# Refining a minibinder against lysine-specific demethylase 8

The binder covered a largely hydrophobic β-sheet face of lysine-specific demethylase 8, together with an exposed strand edge flanked by basic residues. The first strand of the 79-residue minibinder paired with that edge, while its helices lay against the face. All structures and outcomes described here were computed, not measured.

Target sequence: MPWHTMHHGPVQARRNNGHQTQVFGEKYIRLYEKSQTGFLYPYEERLLENTSQVDVENPDHEKFPLFKTAQYTECVLRPGEMLFIPPKCWHFVRSLSPSLSVSFWWE

Starting binder: MRRYVEIEAEIDDDEGGEFRYYRIRIFDDGEKSMEEKLMELADDLFDLLMEQGLESHFDVLEKVIRRLVELIEEVERRR

Modelled complex:
Amino acid sequence: MPWHTMHHGPVQARRNNGHQTQVFGEKYIRLYEKSQTGFLYPYEERLLENTSQVDVENPDHEKFPLFKTAQYTECVLRPGEMLFIPPKCWHFVRSLSPSLSVSFWWE
Amino acid sequence: MRRYVEIEAEIDDDEGGEFRYYRIRIFDDGEKSMEEKLMELADDLFDLLMEQGLESHFDVLEKVIRRLVELIEEVERRR
């Protein structure tokens, strides 16, 4: 969005099932299956191993050369929509507008 | 360790750089049910939308909350 400042978090994986829901605004979401973990260069620290070192929107291809080969799916989540995120699936979420999202994570 | 489920709500206002984040963990030995905790969060979100002049989104928020209640009920049946 050329007239919006956008916020995004790092690429993360959770142990739990997840549902990402959208109330207003839109979010871009990218999912990498757990089989792609090696291409996402998780932090080596145990407490941060659920977080990728790669900035998806400005990747350092010299530091993370395999990232460009990682396979993913993507979507834009719109008001009233819900997306299931499987356990250990890596997700990247970026707001495309002012937005409200609610997510639910369970075992 | 106690088990829990987690509900997160994230509101972005990128024009002003405002960012609000709610995180509620519902433990399986707590006093309140998952639905009660979800409804408390829902009340807070409705109040926030009213405070910000965003009442036009009430009906979508209500639909989202109703869907989350259904998911909680499914989770409870599977556990």

Each design was made from the best design so far, and mutations were carried forward only where stated. Mutated positions belong to the binder, and their contact partners to the target.

## 1. E8D/I72V

Glu8 formed a salt bridge with the target's Arg14 and hydrogen bonds with Ser103 and Trp105, while Ile72 touched Phe104. The design was a poorer predicted binder. Asp8 kept the salt bridge and backbone pairing but lost the side-chain hydrogen bonds, and Val72 made no lasting contact. Either shortened side chain may have lacked reach.

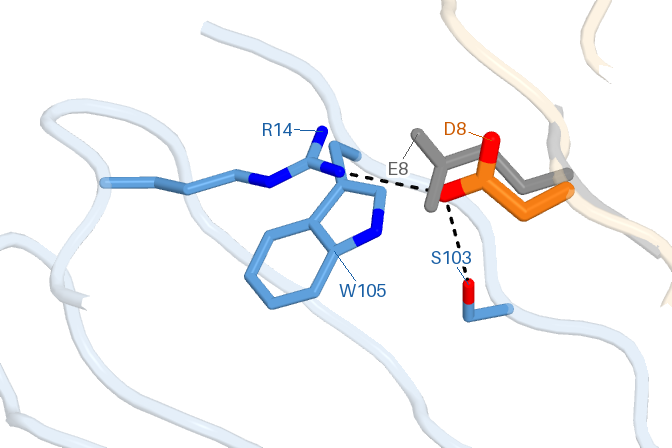
E8D, with the old side chain gray, the new one orange, and target Arg14, Ser103 and Trp105 blue. These views use one predicted model apiece and draw its polar contacts as dashes; the discussion ignores those that don't recur across predictions.

## 2. R3V/I7V

Arg3 grazed the target's Glu107, and Ile7, in the first strand, rested on Phe104. The score was essentially unchanged. The binder shifted, bringing Val3 against Phe104 and Trp106 and Val7 against Val102. Binder Tyr4 replaced Glu6 in pairing with target Trp105, so gains may have offset losses.

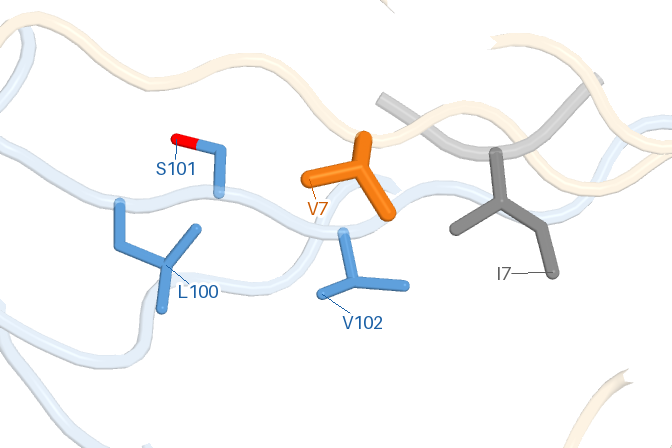
I7V near target Leu100, Ser101 and Val102, with the old binder overlaid on the new pose.

## 3. L49M

Leu49, in the first helix, leaned on the target's Phe24. Methionine was inferior by the score. It contacted Val23 and Leu100 instead, suggesting that branched leucine suited the aromatic ring better.

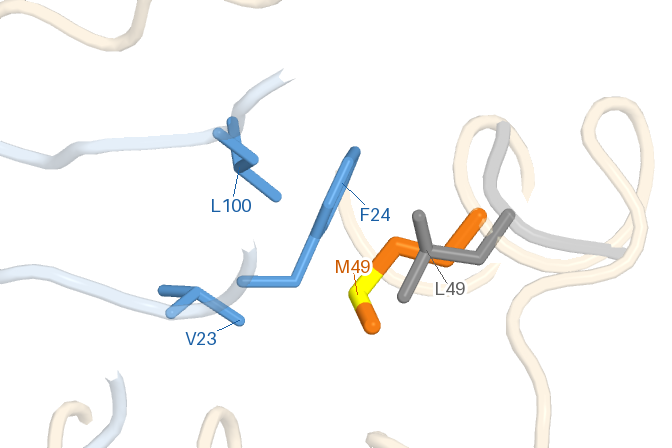
L49M among target Val23, Phe24 and Leu100.

## 4. E10D/L61W

Glu10 formed a salt bridge with target Lys27 and paired with Ser101, while Leu61, in the second helix, touched Val23. This was a far poorer predicted binder. Both replacements kept those partners, but binder Ile11 and Leu49 lost target Phe24. Bulky tryptophan may have disturbed the packing, although neither mutation was tested alone.

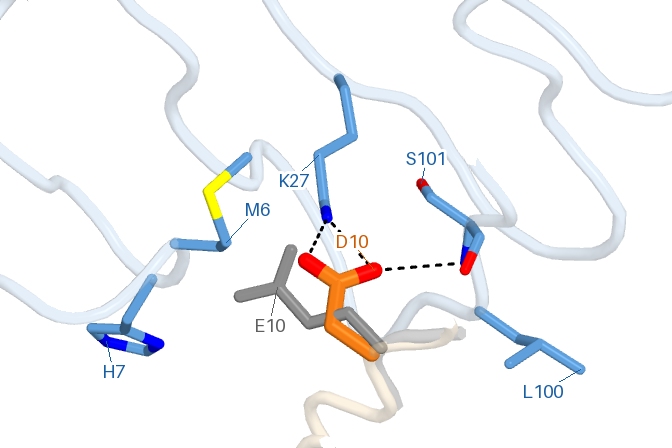
E10D with target residues including Lys27 and Ser101.

## 5. E6M/E8G

Both strand glutamates formed salt bridges with the target's Arg14. The result was inferior by the score. Backbone pairing survived, but the bridges and Glu8's side-chain hydrogen bonds disappeared. Lost charge pairing and glycine's flexibility were both plausible costs.

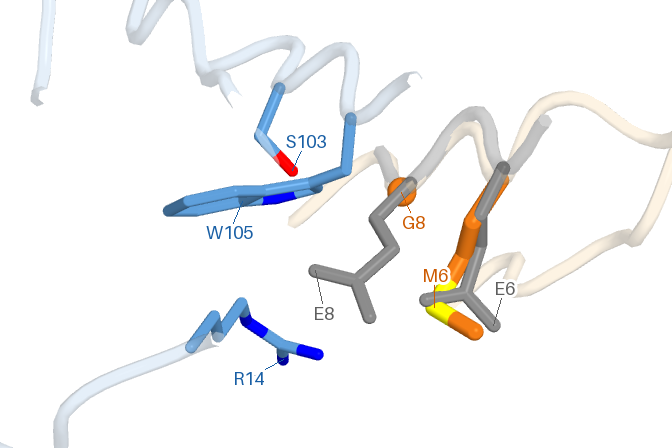
E6M/E8G beside target Arg14, Ser103 and Trp105.

## 6. D14E

Asp14, in a loop, lay against target Pro98. Glutamate scored about the same. It retained the contact and the charge, so the extra length apparently mattered little.

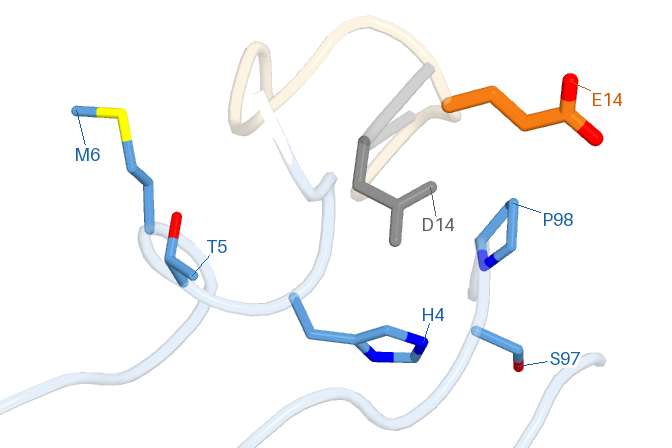
D14E with target residues including Met6 and Pro98.

## 7. R3W

Arg3, just before the first strand, only skimmed target Glu107. The mutant was a comparable predicted binder. Trp3 settled on the target's Phe104 and Trp106 as the pose shifted, while binder Val5 and Ile7 left that phenylalanine, probably an even exchange.

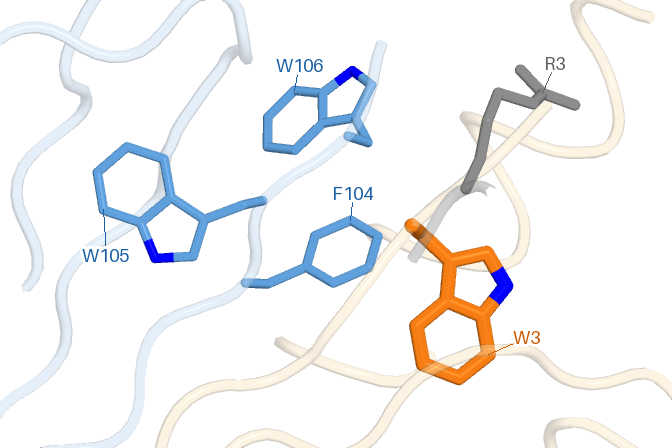
R3W near target Phe104, Trp105 and Trp106, with the old binder overlaid on the new pose.

## 8. V64P/L68M

In the second helix, Val64 touched target Thr21 and Val23, and Leu68 touched Val102 and Phe104. The design was far inferior by the score. Pro64 traded Val23 for Met82, and Met68 traded Val102 for Trp106. Proline cannot donate a backbone hydrogen bond and may have distorted the helix, though its effect was not isolated.

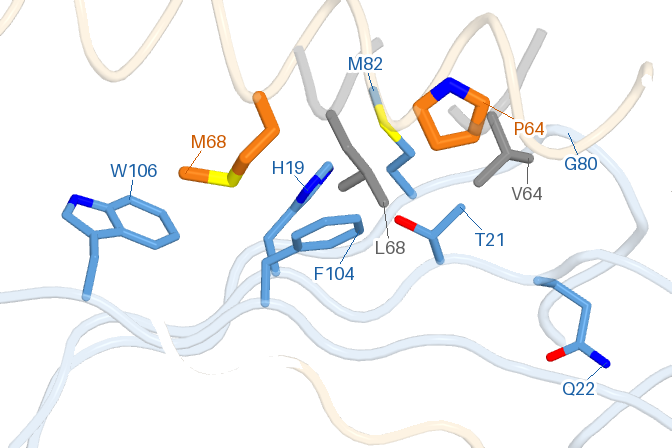
V64P/L68M with target residues including Thr21, Met82, Phe104 and Trp106.

## 9. V75I

Val75, late in the second helix, sat against the target's Phe104 and Trp106. Isoleucine gave a better predicted binder, which became the best design so far. Ile75 kept both partners, and the pose shifted: binder Arg3 joined it on those rings, and Tyr4 hydrogen-bonded to target Arg14. Similar shifts had brought no gain earlier, so the larger side chain probably helped by filling the aromatic patch.

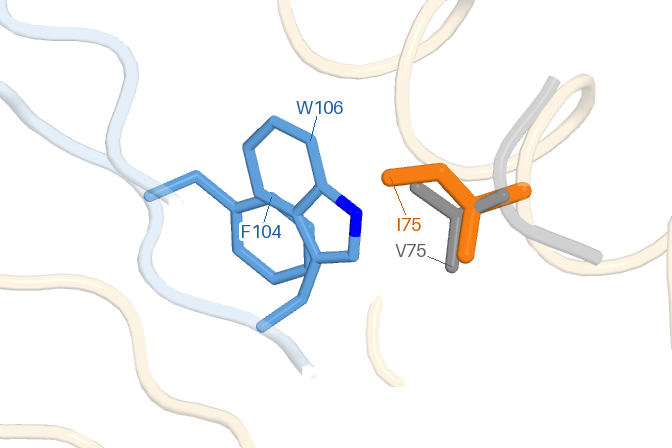
V75I against target Phe104 and Trp106.

## 10. R3V

Arg3 now lay across target Phe104 and Trp106. Valine made a far poorer predicted binder. It touched the same rings, but binder Tyr21 lost a hydrogen bond to target His7, and Leu49 left Phe24. The local contacts did not explain so large a drop, and design 2 had tolerated this mutation in another background.

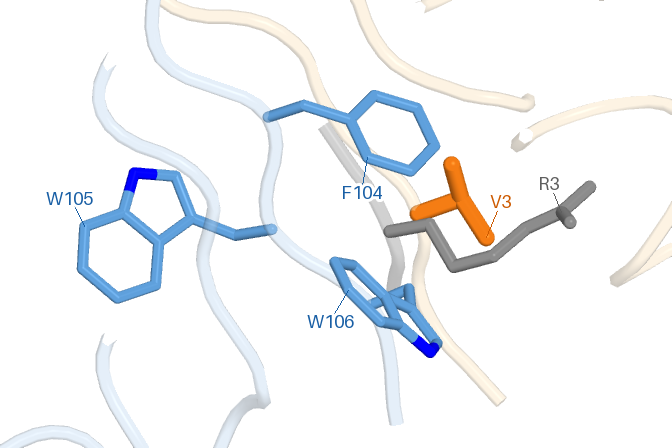
R3V beside target Phe104, Trp105 and Trp106.

## 11. V5I/K63R

Val5 touched the target's Phe104, whereas Lys63, in the second helix, had no consistent partner. The pair was superior by the score and joined V75I in the best design so far. Ile5 stayed on Phe104, which binder Met34 now also reached, and Arg63 brushed Gly80. Fuller hydrophobic packing was a plausible cause, but neither mutation could be credited alone.

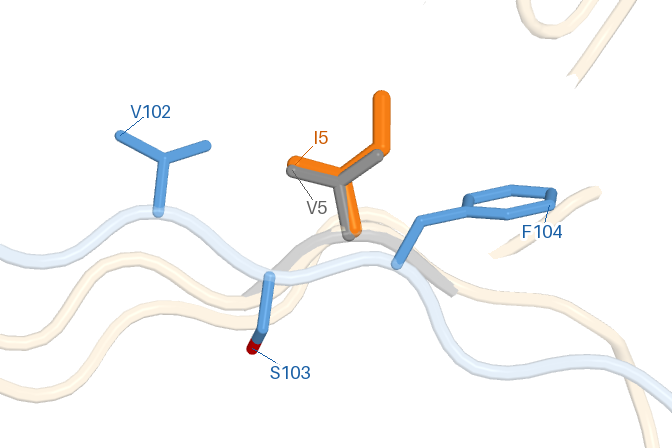
V5I near target Val102, Ser103 and Phe104.

## 12. Y4E/I11Y

Tyr4 hydrogen-bonded to target Arg14 and both paired with and rested against Trp105, while Ile11 now only grazed Phe24 and Ser99. The score hardly moved. The strand slid toward its starting alignment, Glu4 paired with the backbone of Glu107, and Tyr11 met Phe24 and Leu100. These gains may have balanced the loss of Tyr4's contacts.

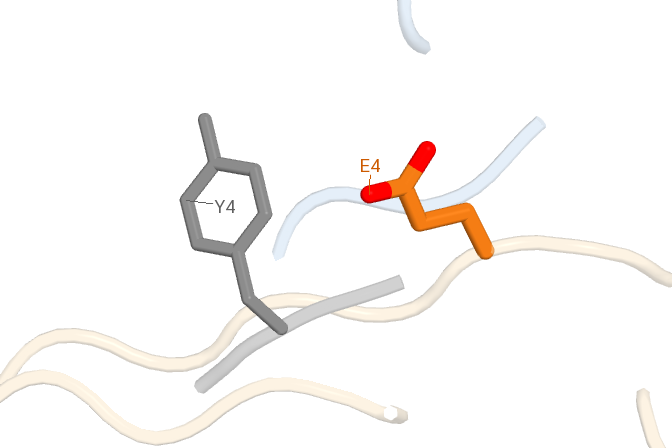
Y4E, with the old binder overlaid on the new pose.

## 13. G17R

Gly17, in the second strand, made marginal contact with target Met1. Arginine was inferior by the score. It scarcely reached His7, and the pose shifted, pulling binder Arg3 off target Phe104 and Trp106. The long side chain seemingly offered too little in return.

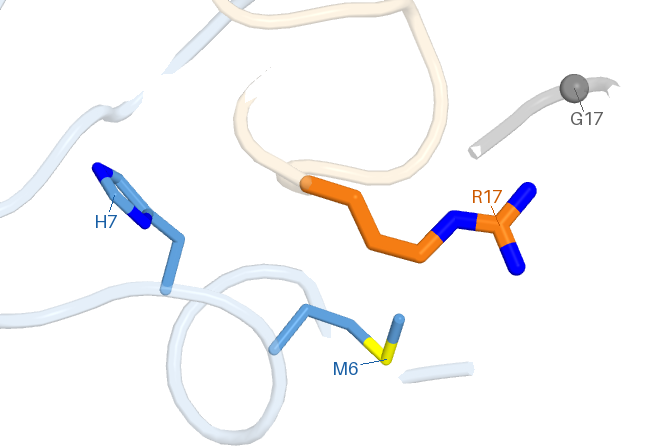
G17R near target Met6 and His7, with the old binder overlaid on the new pose.

## 14. R3V

With V5I/K63R in place, Arg3 still covered target Phe104 and Trp106. The mutant was a poorer predicted binder. Val3 retained both contacts, but binder Met34 lost Phe104. Arginine's long, cationic side chain may have suited these rings better once Ile75 was present.

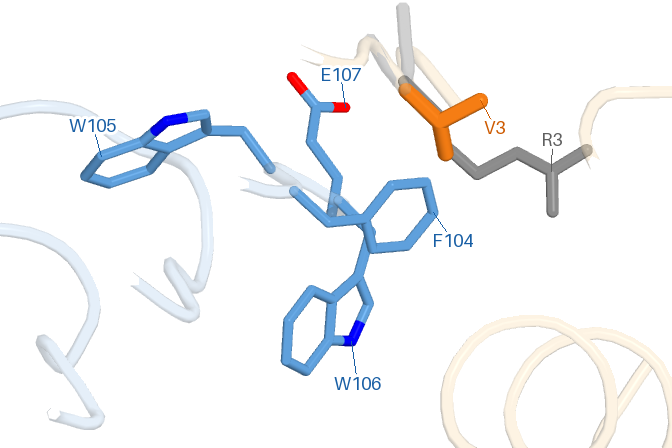
R3V with target Phe104, Trp105, Trp106 and Glu107.

## 15. Y4E/V60A

Tyr4 engaged the target's Arg14 and Trp105, and Val60, in the second helix, touched Val23 and Pro79. This design was far inferior by the score. Glu4 paired with Glu107 in a shifted pose, and Ala60 lost Pro79. Reduced helix packing may have hurt, as may losing Tyr4 without Tyr11 to compensate.

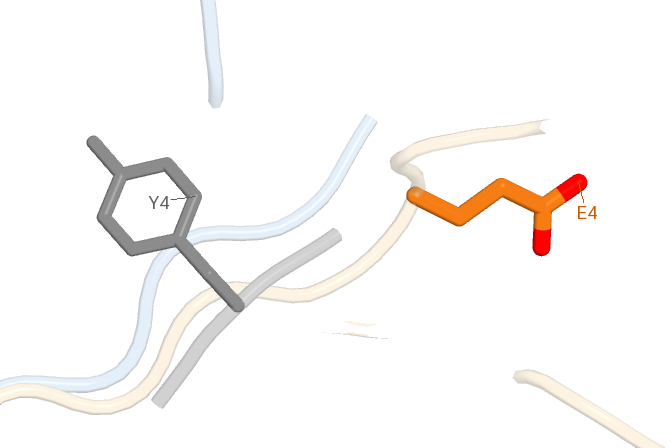
Y4E, shown with the old binder superimposed on the new pose.

## 16. I11Y/H57Y

Ile11 lightly touched target Phe24 and Ser99, while His57, in a loop, rested on Phe24 and Pro79. The result was a similar predicted binder. Tyr11 only skimmed the target's Trp3 and Pro98, and Tyr57 kept histidine's partners, suggesting that either ring fitted there.

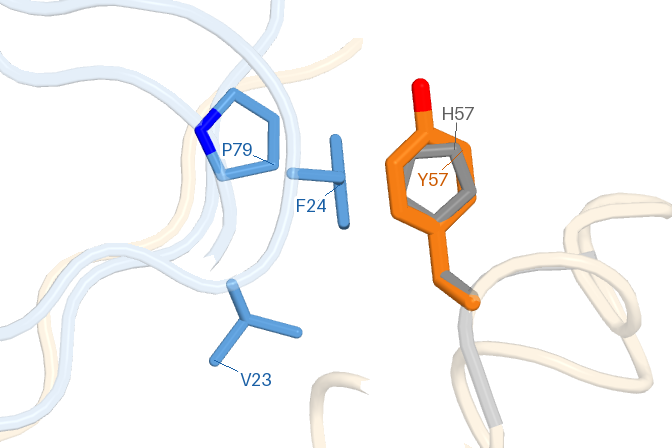
H57Y among target Val23, Phe24 and Pro79.

## 17. Y4E/R67A

Tyr4 contacted target Arg14 and Trp105, and Arg67, in the second helix, lay along Met82. The combination was a poorer predicted binder. Ala67 still reached Met82, but Glu4 only brushed Trp105 and Trp106, and a shift took binder Arg3 and Ile5 off target Phe104. That lost packing probably contributed, though either mutation could have been responsible.

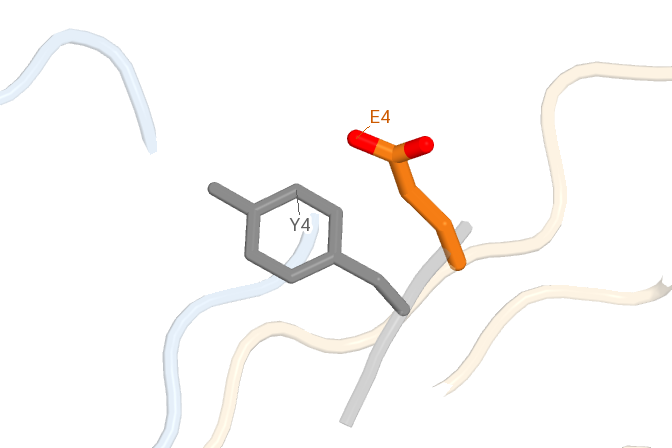
Y4E, with the old binder laid over the new pose.

## 18. L45F

Leu45, in the first helix, touched the target's Leu100. Phenylalanine was inferior by the score. It made only faint contact with Val102, while binder Ile5 and Val64 lost target Phe104 and Val23, respectively. The rigid ring probably fitted poorly and unsettled the surrounding packing.

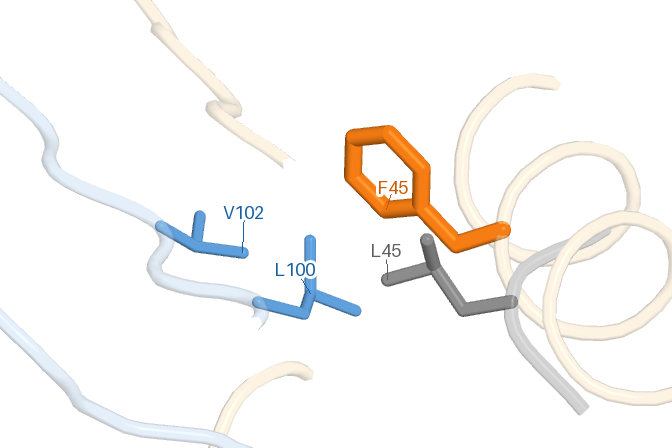
L45F near target Leu100 and Val102.

## 19. F19W

Phe19, in the second strand, nestled against the target's Met1, Met6 and Pro98. Tryptophan was about level by the score. It kept Pro98 and exchanged the methionines for target Trp3, suggesting that these loops accommodated either aromatic.

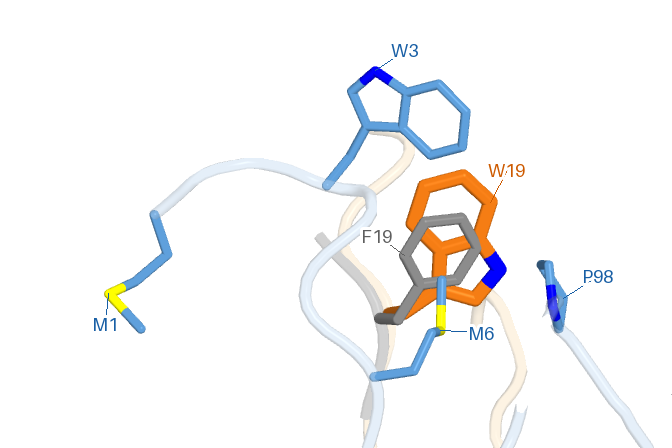
F19W with target Met1, Trp3, Met6 and Pro98.

## What the predictions favor

Design 11, carrying V5I/K63R/V75I, was the best overall. It was a better predicted binder than the start, with a confidently modelled interface.

Final binder: MRRYIEIEAEIDDDEGGEFRYYRIRIFDDGEKSMEEKLMELADDLFDLLMEQGLESHFDVLERVIRRLVELIEEIERRR

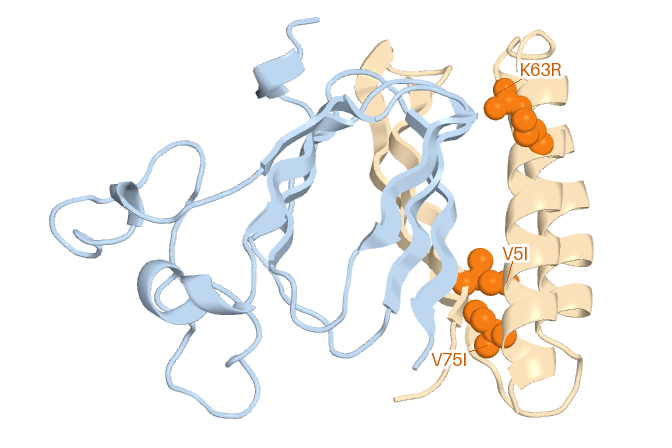
The final complex, with the target pale blue, the binder pale orange and the V5I/K63R/V75I side chains as orange spheres.

The predictions favor a strand paired along the target's Ser99 to Trp105 edge, with polar side chains meeting the nearby positive charges. In the final alignment, binder Tyr4 and Glu6 engaged target Arg14, Glu8 met Lys27, and Glu10 hydrogen-bonded to Ser95.

They also favor thorough coverage of the target's Phe104 and Trp106 patch, supplied by binder Arg3 and hydrophobic Ile5, Met34, Leu71, Ile72 and Ile75. Across the rest of the sheet, branched aliphatic side chains at binder positions 45, 49, 60, 61, 64 and 68 suited target Val23, Phe24, Leu100 and Val102. Binder positions 14, 19 and 57 tolerated similar side chains.

The predictions argue against phenylalanine at binder position 45, methionine at 49, arginine at 17 and, alongside Ile75, valine at 3. Less directly, the paired mutations caution against shortening or removing the strand's glutamates, and against trimming the second helix's contact residues or putting proline or tryptophan among them.